The target was an H-type lectin domain-containing protein from Neisseria.

Target sequence: MTLVERFKLFVDAVAAQFKAQEAEIIAIKTAANGGKKEYREVYVPRGSIKFHEGNSNNKWITIPFDVPFSERPMVNVVLDIQDPTIRISYVGNITTEGFDIGINYAPSLNGLWYQAWIVDK

Starting antibody Fv, with heavy (HC) and light (LC) chains each numbered sequentially: VH: QVQLQQPGAEVVKPGASVRLSCKASGYDITFYYMNWVKQRPGQGLEWIGNIDPDDGKTNHNEKFKSKATLTADTSSSTAYMQLSSLTSDDSAVYYCARSTVFRTLLYYWGQGTTLTVSS VL: DVQMTQSPASLSVSVGETVTITCRASENLNNELAWYQQKQGKSPQLLVYAASNLVAGVPSRFSGSGSGTQYSLKINSLQSEDFGSYYCQHYGKKRATFGSGTKLEIK

Co-folded model of the target and the binder:
């Protein structure tokens, strides 16, 4: 084996070790979040909410992510409401950029909480 | 895919005005703020201000309030910044960048327009 | 308005070294602090938000830390592609303020 061949084997081994260490750091961070990658909890106050066009009683709300996800996330939403007549929320159109929520009645909506994350597969 | 497209260069004379454009694609601009950022050659970034294209409301860095006028045209998905009374101090790269309506985090940027103010 | 002091203004370092860039604010930022990288001739790129959250795809050799009025960006084992300028930014709902920047150059 020539000196050049030995050097190449060494460089390849070092590169593989750096790649493995990076993967291990990511795995530790994911485990610390209960298997959730890119996890976020966000409160969105009413004043920051924008509605899609729709009829007055069925509103679609677009919630953009501040920073896009690397892939389509899971989303969990809780409405912050004062009036119990707002009971139904639907989450749809989830992308790396944001998601939509459908609600049946908007006037007493104070805001919403959401959680979003990528499940480690 | 979100893209912000800006002209590469503009050359103008002192005392004139110029309108810089930022054409957005891949999303609905009425749900996001459009921000503008100045960078003089060899210098840092300065936030100029932003606009909500939905209602036309703007926020400015006080330094630029009289210099820069921000507008948007939702039908063409284009944001504009007009710079008035141009001097050599206005020669810079001008970026547009998108943020949400609740945090001025700038993930998506245009490529920038190089403005040269030259007699 | 928040005043942002970034240090050092420039730094000449070799590949493989560890670099720390500091950003100090005139008031508590409540971790509403971002870091951007700008390579020569390119647009800035967001690296870190909320003081310590790394944007997906940014190498793990980058890390953000700090709270209150003092924040840092650390680059472990500097690579040749890491040279350029770095900016901290305080972000709010409707406003932003950038630090003065740090130029990172090859020694």

All structures and binding outcomes here were predicted by computation, and none was measured.

The first mutant combined HC Tyr107 to Ile with LC Tyr49 to Thr. Both tyrosines lay against target Val67, and Tyr107 also covered Pro68. The pair yielded a far looser predicted binder, with no reliable placement on the target. The smaller, branched side chains probably could not cover this hydrophobic patch as the rings had.

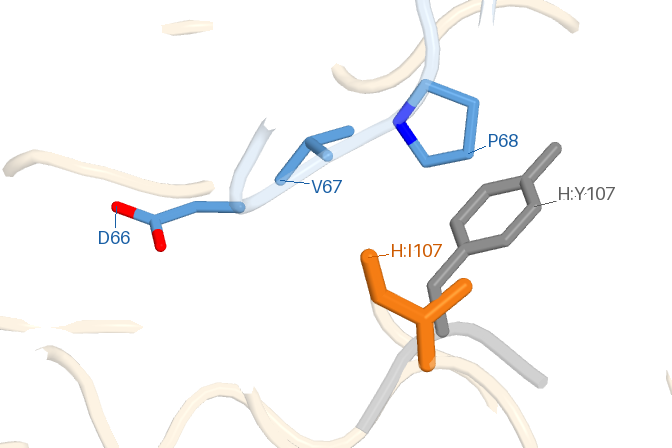
HC Tyr107 to Ile beside target Asp66, Val67 and Pro68, with the old side chain gray, the new one orange and the target blue. These views use one predicted model apiece and draw its polar contacts as dashes; a bond that most other predictions lack is treated as absent in the text.

Next came HC Phe31 to Trp with LC Ala56 to Lys. Phe31 rested on target Lys50, His52 and Thr62, while Ala56 grazed Glu38 and Ser70. Following these mutations, the Fv was predicted to bind much more weakly. No convincing complex emerged, so crowding by either larger side chain was only a guess.

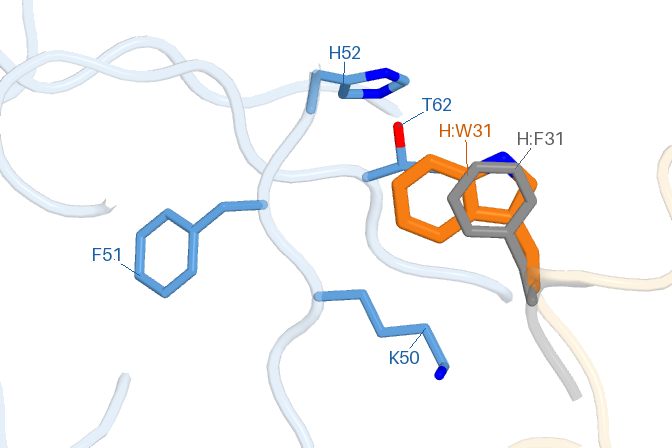
HC Phe31 to Trp near target Lys50, Phe51, His52 and Thr62.

HC Arg98, salt-bridged to target Glu97, was changed to Val, and LC Ala56, near target Glu38 and Ser70, also became Val. Modelled affinity was severely compromised, and the docking was uncertain. Valine could not replace the charge pair, though the LC mutation may have contributed.

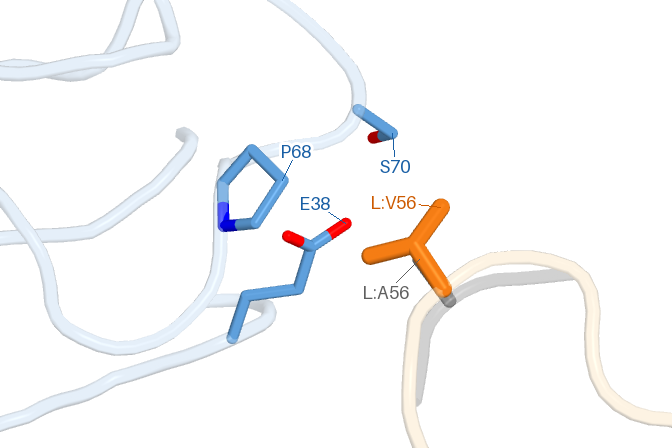
LC Ala56 to Val, laid onto the earlier design's pose, near target Glu38, Pro68 and Ser70.

HC Asp52 to Arg and HC Arg98 to His altered the residues salt-bridged to target Lys50 and Glu97, respectively. The result was a far looser predicted binder without a dependable pose. Arginine might have repelled Lys50, and the shorter, mostly neutral histidine was probably a poor partner for Glu97.

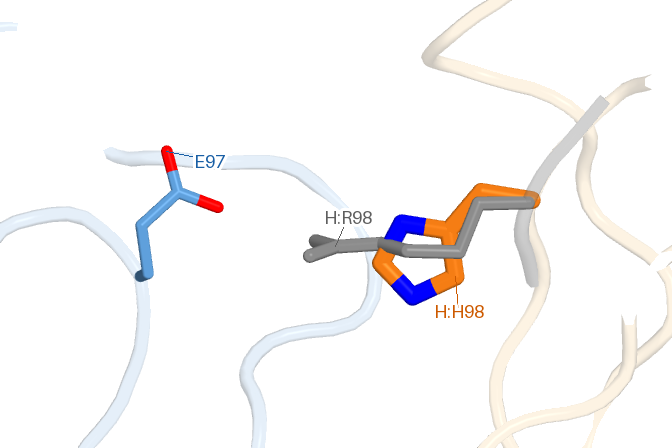
HC Arg98 to His, laid onto the earlier design's pose, with target Glu97.

Another mutant paired HC Arg103 to His with HC Tyr108 to His. Arg103 packed against target Asp66 and formed a salt bridge with it, while Tyr108 lay on Pro68 and Glu97 and hydrogen-bonded to the latter. The Fv was expected to bind much more weakly and could not be placed with confidence. Histidine may have lacked the reach for either acid.

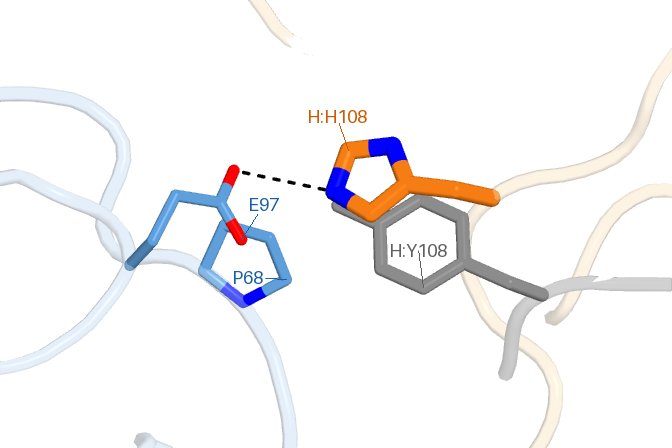
HC Tyr108 to His beside target Pro68 and Glu97.

HC Asp52 to Phe, on its own, replaced the salt-bridge partner of target Lys50. Predicted affinity was essentially conserved, and the starting design remained the incumbent. Phe52 made no persistent target contact, suggesting that this bridge was dispensable.

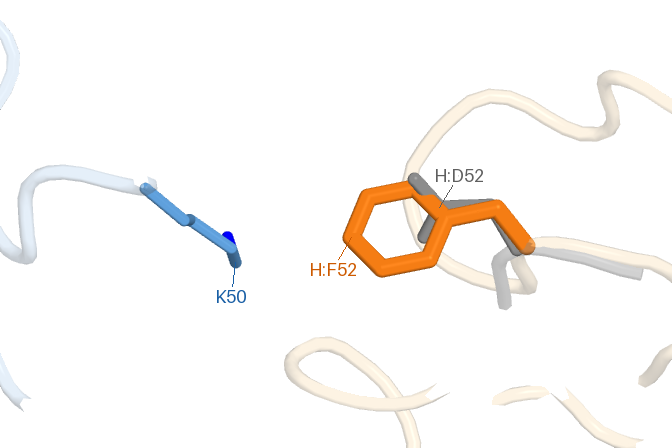
HC Asp52 to Phe with target Lys50.

HC Arg103 to Lys and HC Leu105 to His changed the residues packed around target Asp66, the arginine also supplying a salt bridge. They yielded a far looser predicted binder with no settled pose. Keeping a positive charge was not enough here, perhaps because arginine's shape mattered or because position 105 needed an aliphatic side chain.

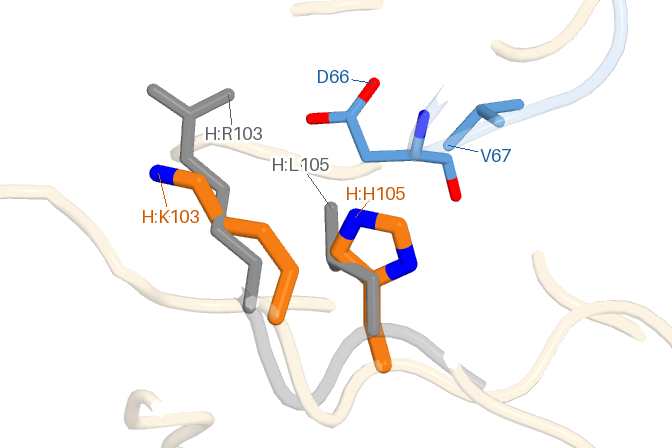
HC Leu105 to His and HC Arg103 to Lys near target Asp66 and Val67.

HC Phe31 to Tyr and HC Phe102 to Tyr added a hydroxyl to each ring. Phe31 contacted target Lys50, His52 and Thr62, and Phe102 contacted Val44, Ser48 and Pro64. The Fv was predicted to bind more strongly, and this mutant became the incumbent. Tyr31 packed on His52 and Thr62 and hydrogen-bonded to His52. Tyr102 lay against Val42, Val44, Pro64 and Asp66, hydrogen-bonding to Tyr114 and the Pro64 backbone. Adding polar bonds while keeping aromatic packing probably helped, though neither mutation was tested alone.

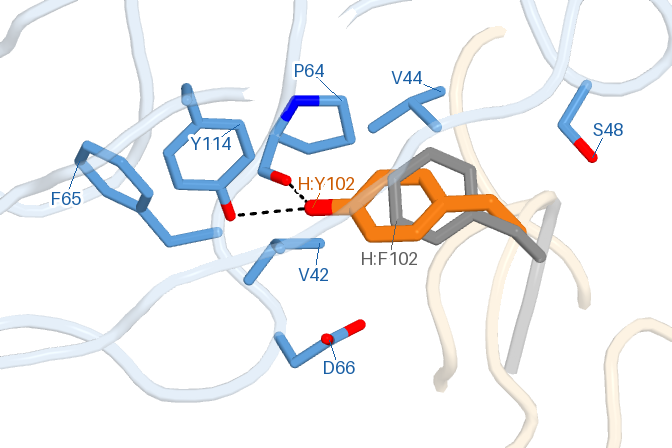
HC Phe102 to Tyr among target Val42, Val44, Ser48, Pro64, Asp66 and Tyr114.

HC Tyr107 to Trp was then combined with LC Tyr49 to Gln. Tyr107 covered target Val67 and Pro68, while Tyr49 touched Val67 and, in this incumbent, hydrogen-bonded to Arg40. Computed affinity was heavily compromised. Trp107 kept the same partners, but Gln49 only brushed Arg40 and Val67, and HC Tyr102 lost contact with target Asp66. New contacts with target Glu38, Tyr39 and Lys50 did not compensate. Loss of the LC tyrosine seemed the likelier cause, as it was also missing from the first mutant.

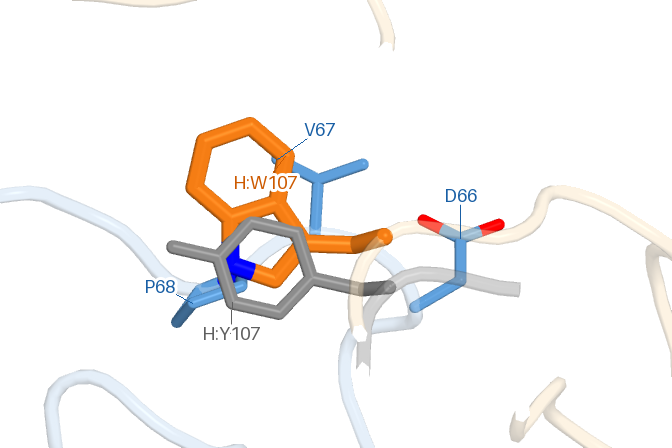
HC Tyr107 to Trp beside target Asp66, Val67 and Pro68.

HC Arg103 to Leu replaced a side chain that lay against target Val42 and Asp66 and was salt-bridged to the latter. It yielded a looser predicted binder. Leu103 still touched Asp66 but offered no charge, and neighbouring HC Tyr102 lost its hold on target Val42 and Pro64. The arginine apparently helped to seat the loop as well as pairing with the acid.

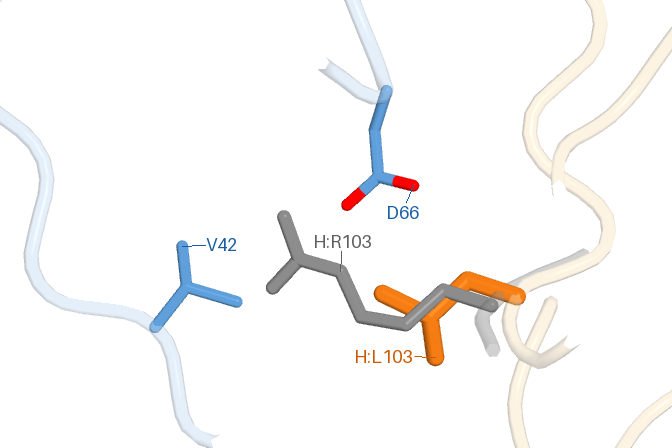
HC Arg103 to Leu near target Val42 and Asp66.

HC Thr104 to Ile changed a CDR-H3 residue with no lasting target contact. Following this mutation, the Fv was modelled to bind more strongly, and it took over as incumbent. Ile104 made no lasting contact either, so the interface did not explain the gain; an effect on loop shape was possible.

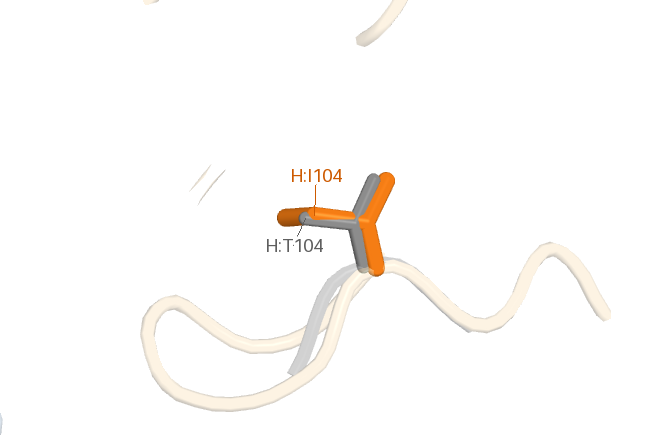
HC Thr104 to Ile, with no target residue close enough to be drawn.

HC Thr100 to Phe came with HC Arg103 to Gly. Thr100 sat against target Pro64 and Asp66, and Arg103 touched Val42 and was salt-bridged to Asp66. Predicted affinity fell sharply, and no trustworthy pose was found. Glycine removed the charge and may have loosened the loop, while phenylalanine may have been too bulky.

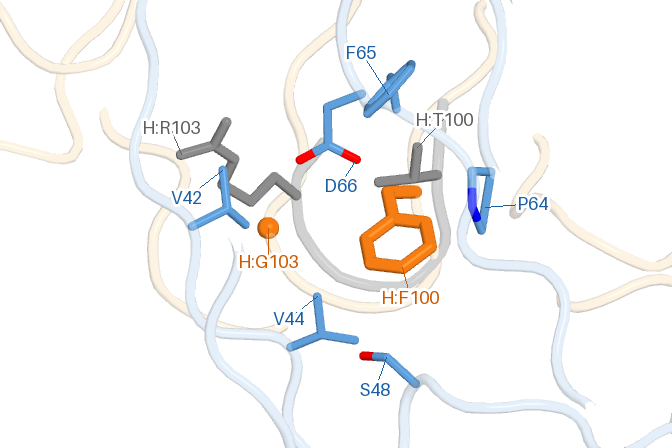
HC Thr100 to Phe and HC Arg103 to Gly near target Val42, Val44, Pro64 and Asp66.

HC Leu105 to Ile and LC Asn53 to Ser altered residues that packed on target Asp66 and skimmed Tyr39, respectively. Together they yielded a tighter predicted binder and were carried forward. Ile105 stayed against Asp66, and Ser53 had no regular target contact. Isoleucine may have fitted better, but the contacts gave no clear reason to credit either mutation.

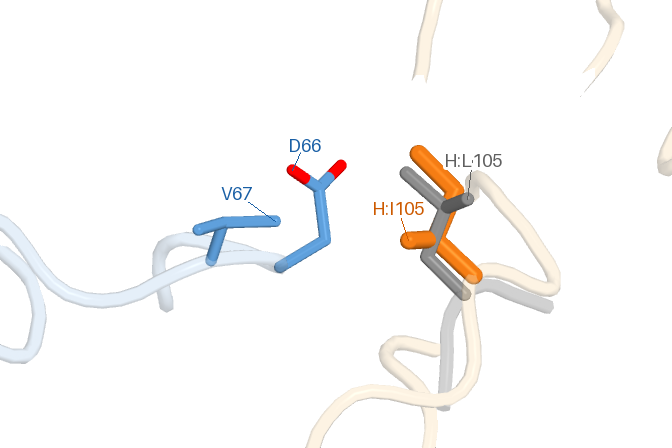
HC Leu105 to Ile beside target Asp66 and Val67.

HC Tyr108 to Trp enlarged the ring that rested on target Pro68 and hydrogen-bonded to Glu97. The Fv was expected to bind about as strongly as before, and the incumbent stayed. Trp108 only grazed Pro68, and both the hydrogen bond and the HC Arg98 salt bridge to target Glu97 disappeared. The contacts did not explain this tolerance, but the bonds to Glu97 seemed not to be essential in this background.

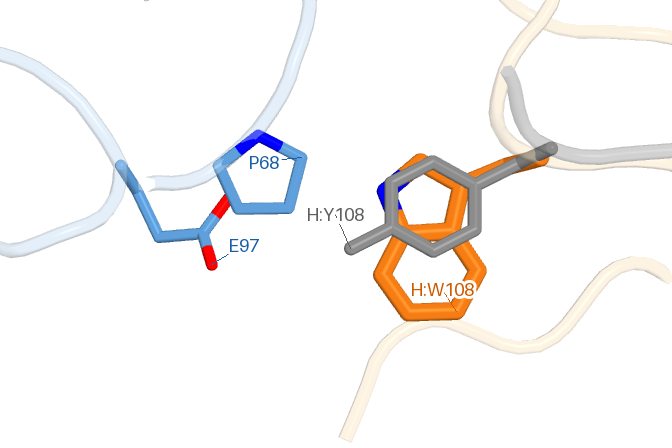
HC Tyr108 to Trp near target Pro68 and Glu97.

HC Tyr102 to His was paired with HC Tyr108 to Val. Tyr102 packed on target Val42, Val44 and Pro64 and bonded to Tyr114 and the Pro64 backbone, while Tyr108 engaged Pro68 and Glu97. Modelled affinity was compromised. His102 lay against Val44 and Ser48 and hydrogen-bonded to Asp66, and Val108 lost steady contact. HC Thr100 gained a bond to target Asp66, but HC Val101 lost its backbone bond to target Ser48. Either the rearranged loop or the missing ring at 108 could have been responsible.

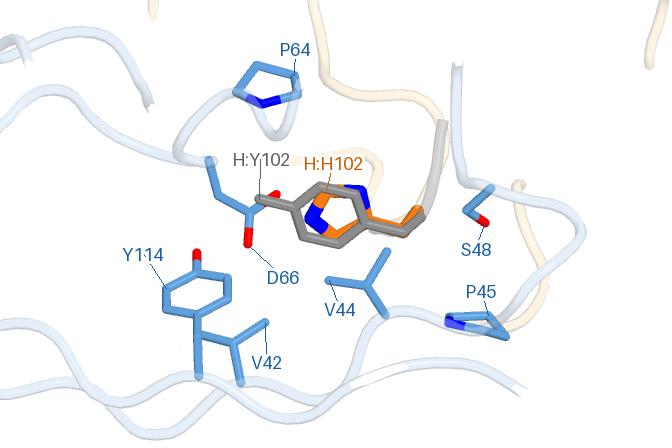
HC Tyr102 to His among target Val42, Val44, Ser48, Pro64, Asp66 and Tyr114.

HC Val101 to Lys was tried with HC Tyr102 to Asn. Val101 packed on target Ser48 and bonded to it through its backbone, while Tyr102 occupied the site formed by Val42, Val44, Pro64 and Tyr114. The pair yielded a tighter predicted binder, which became the incumbent. Lys101 preserved the Ser48 contacts, and Asn102 packed on Ser48 and hydrogen-bonded to the target Tyr43 backbone. HC Thr100 gained a bond to target Asp66. HC Thr30 and Asp54 packed on target Lys50, which lost its bonds to HC Asp52 and the Thr30 backbone, and HC Tyr31 stopped packing on target His52. A small amide reaching the target's strand could evidently stand in for the ring, at least alongside Lys101.

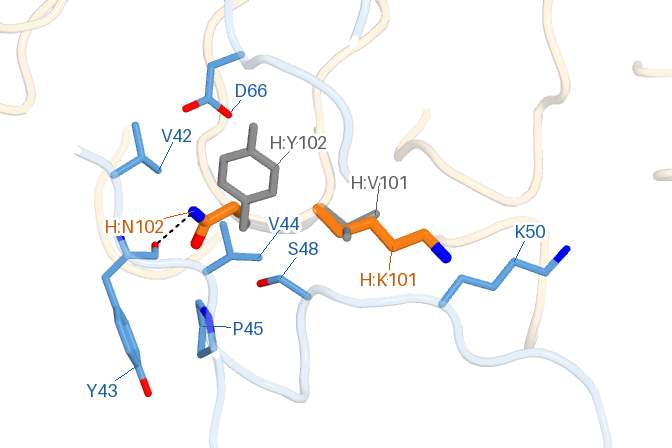
HC Tyr102 to Asn and HC Val101 to Lys near target Val42, Tyr43, Val44, Ser48, Lys50 and Asp66.

HC Asp54 to Glu and HC Lys101 to Arg lengthened the residues packed on target Lys50 and Ser48, respectively. The Fv was then predicted to bind more weakly. Glu54 formed a salt bridge with Lys50, and HC Arg103 regained one with target Asp66. However, Arg101 packed on Ser48 without the backbone hydrogen bond, and HC Thr30 no longer packed on Lys50. The added charge pairs may have been worth less than the close fit they displaced.

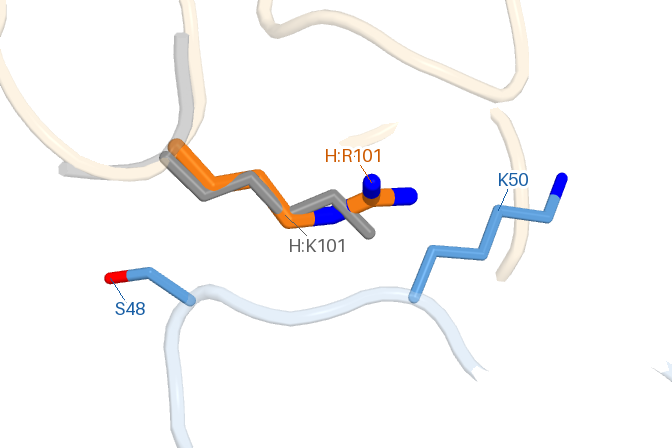
HC Lys101 to Arg beside target Ser48 and Lys50.

The best design overall therefore carried HC Tyr31, Lys101, Asn102, Ile104 and Ile105, with LC Ser53. It was predicted to bind far better than the start, through a confidently modelled interface.

Final sequence: VH: QVQLQQPGAEVVKPGASVRLSCKASGYDITYYYMNWVKQRPGQGLEWIGNIDPDDGKTNHNEKFKSKATLTADTSSSTAYMQLSSLTSDDSAVYYCARSTKNRIILYYWGQGTTLTVSS VL: DVQMTQSPASLSVSVGETVTITCRASENLNNELAWYQQKQGKSPQLLVYAASSLVAGVPSRFSGSGSGTQYSLKINSLQSEDFGSYYCQHYGKKRATFGSGTKLEIK

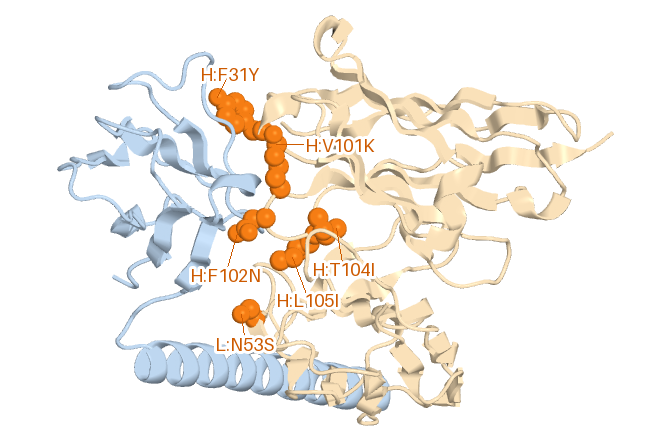
The final complex, with the target pale blue, the binder pale orange and side chains that differ from the start as orange spheres.

The predictions favored a binder whose CDR-H3 surrounded target Asp66, with a small polar Thr at HC 100, Arg at 103 and an aliphatic residue at 105. Ile at HC 104 helped without steady contact. Target Val67 and Pro68 suited aromatic cover from HC Tyr107, HC Tyr108 and LC Tyr49, the last also bonding to target Arg40. HC Lys101 and Asn102 supplied hydrogen bonds to target Ser48 and the Tyr43 backbone, which HC Arg103 also reached in the final model. HC Tyr31 suited the target surface at Lys50 and Thr62.

The predictions argued most clearly against replacing HC Arg103. Paired mutations also cautioned against removing LC Tyr49, HC Tyr107 or HC Arg98, the partner of target Glu97, and against extra bulk at HC 31, HC 100 or LC 56. Salt bridges to target Lys50 appeared optional, and not worth pursuing at the expense of packing and backbone hydrogen bonds.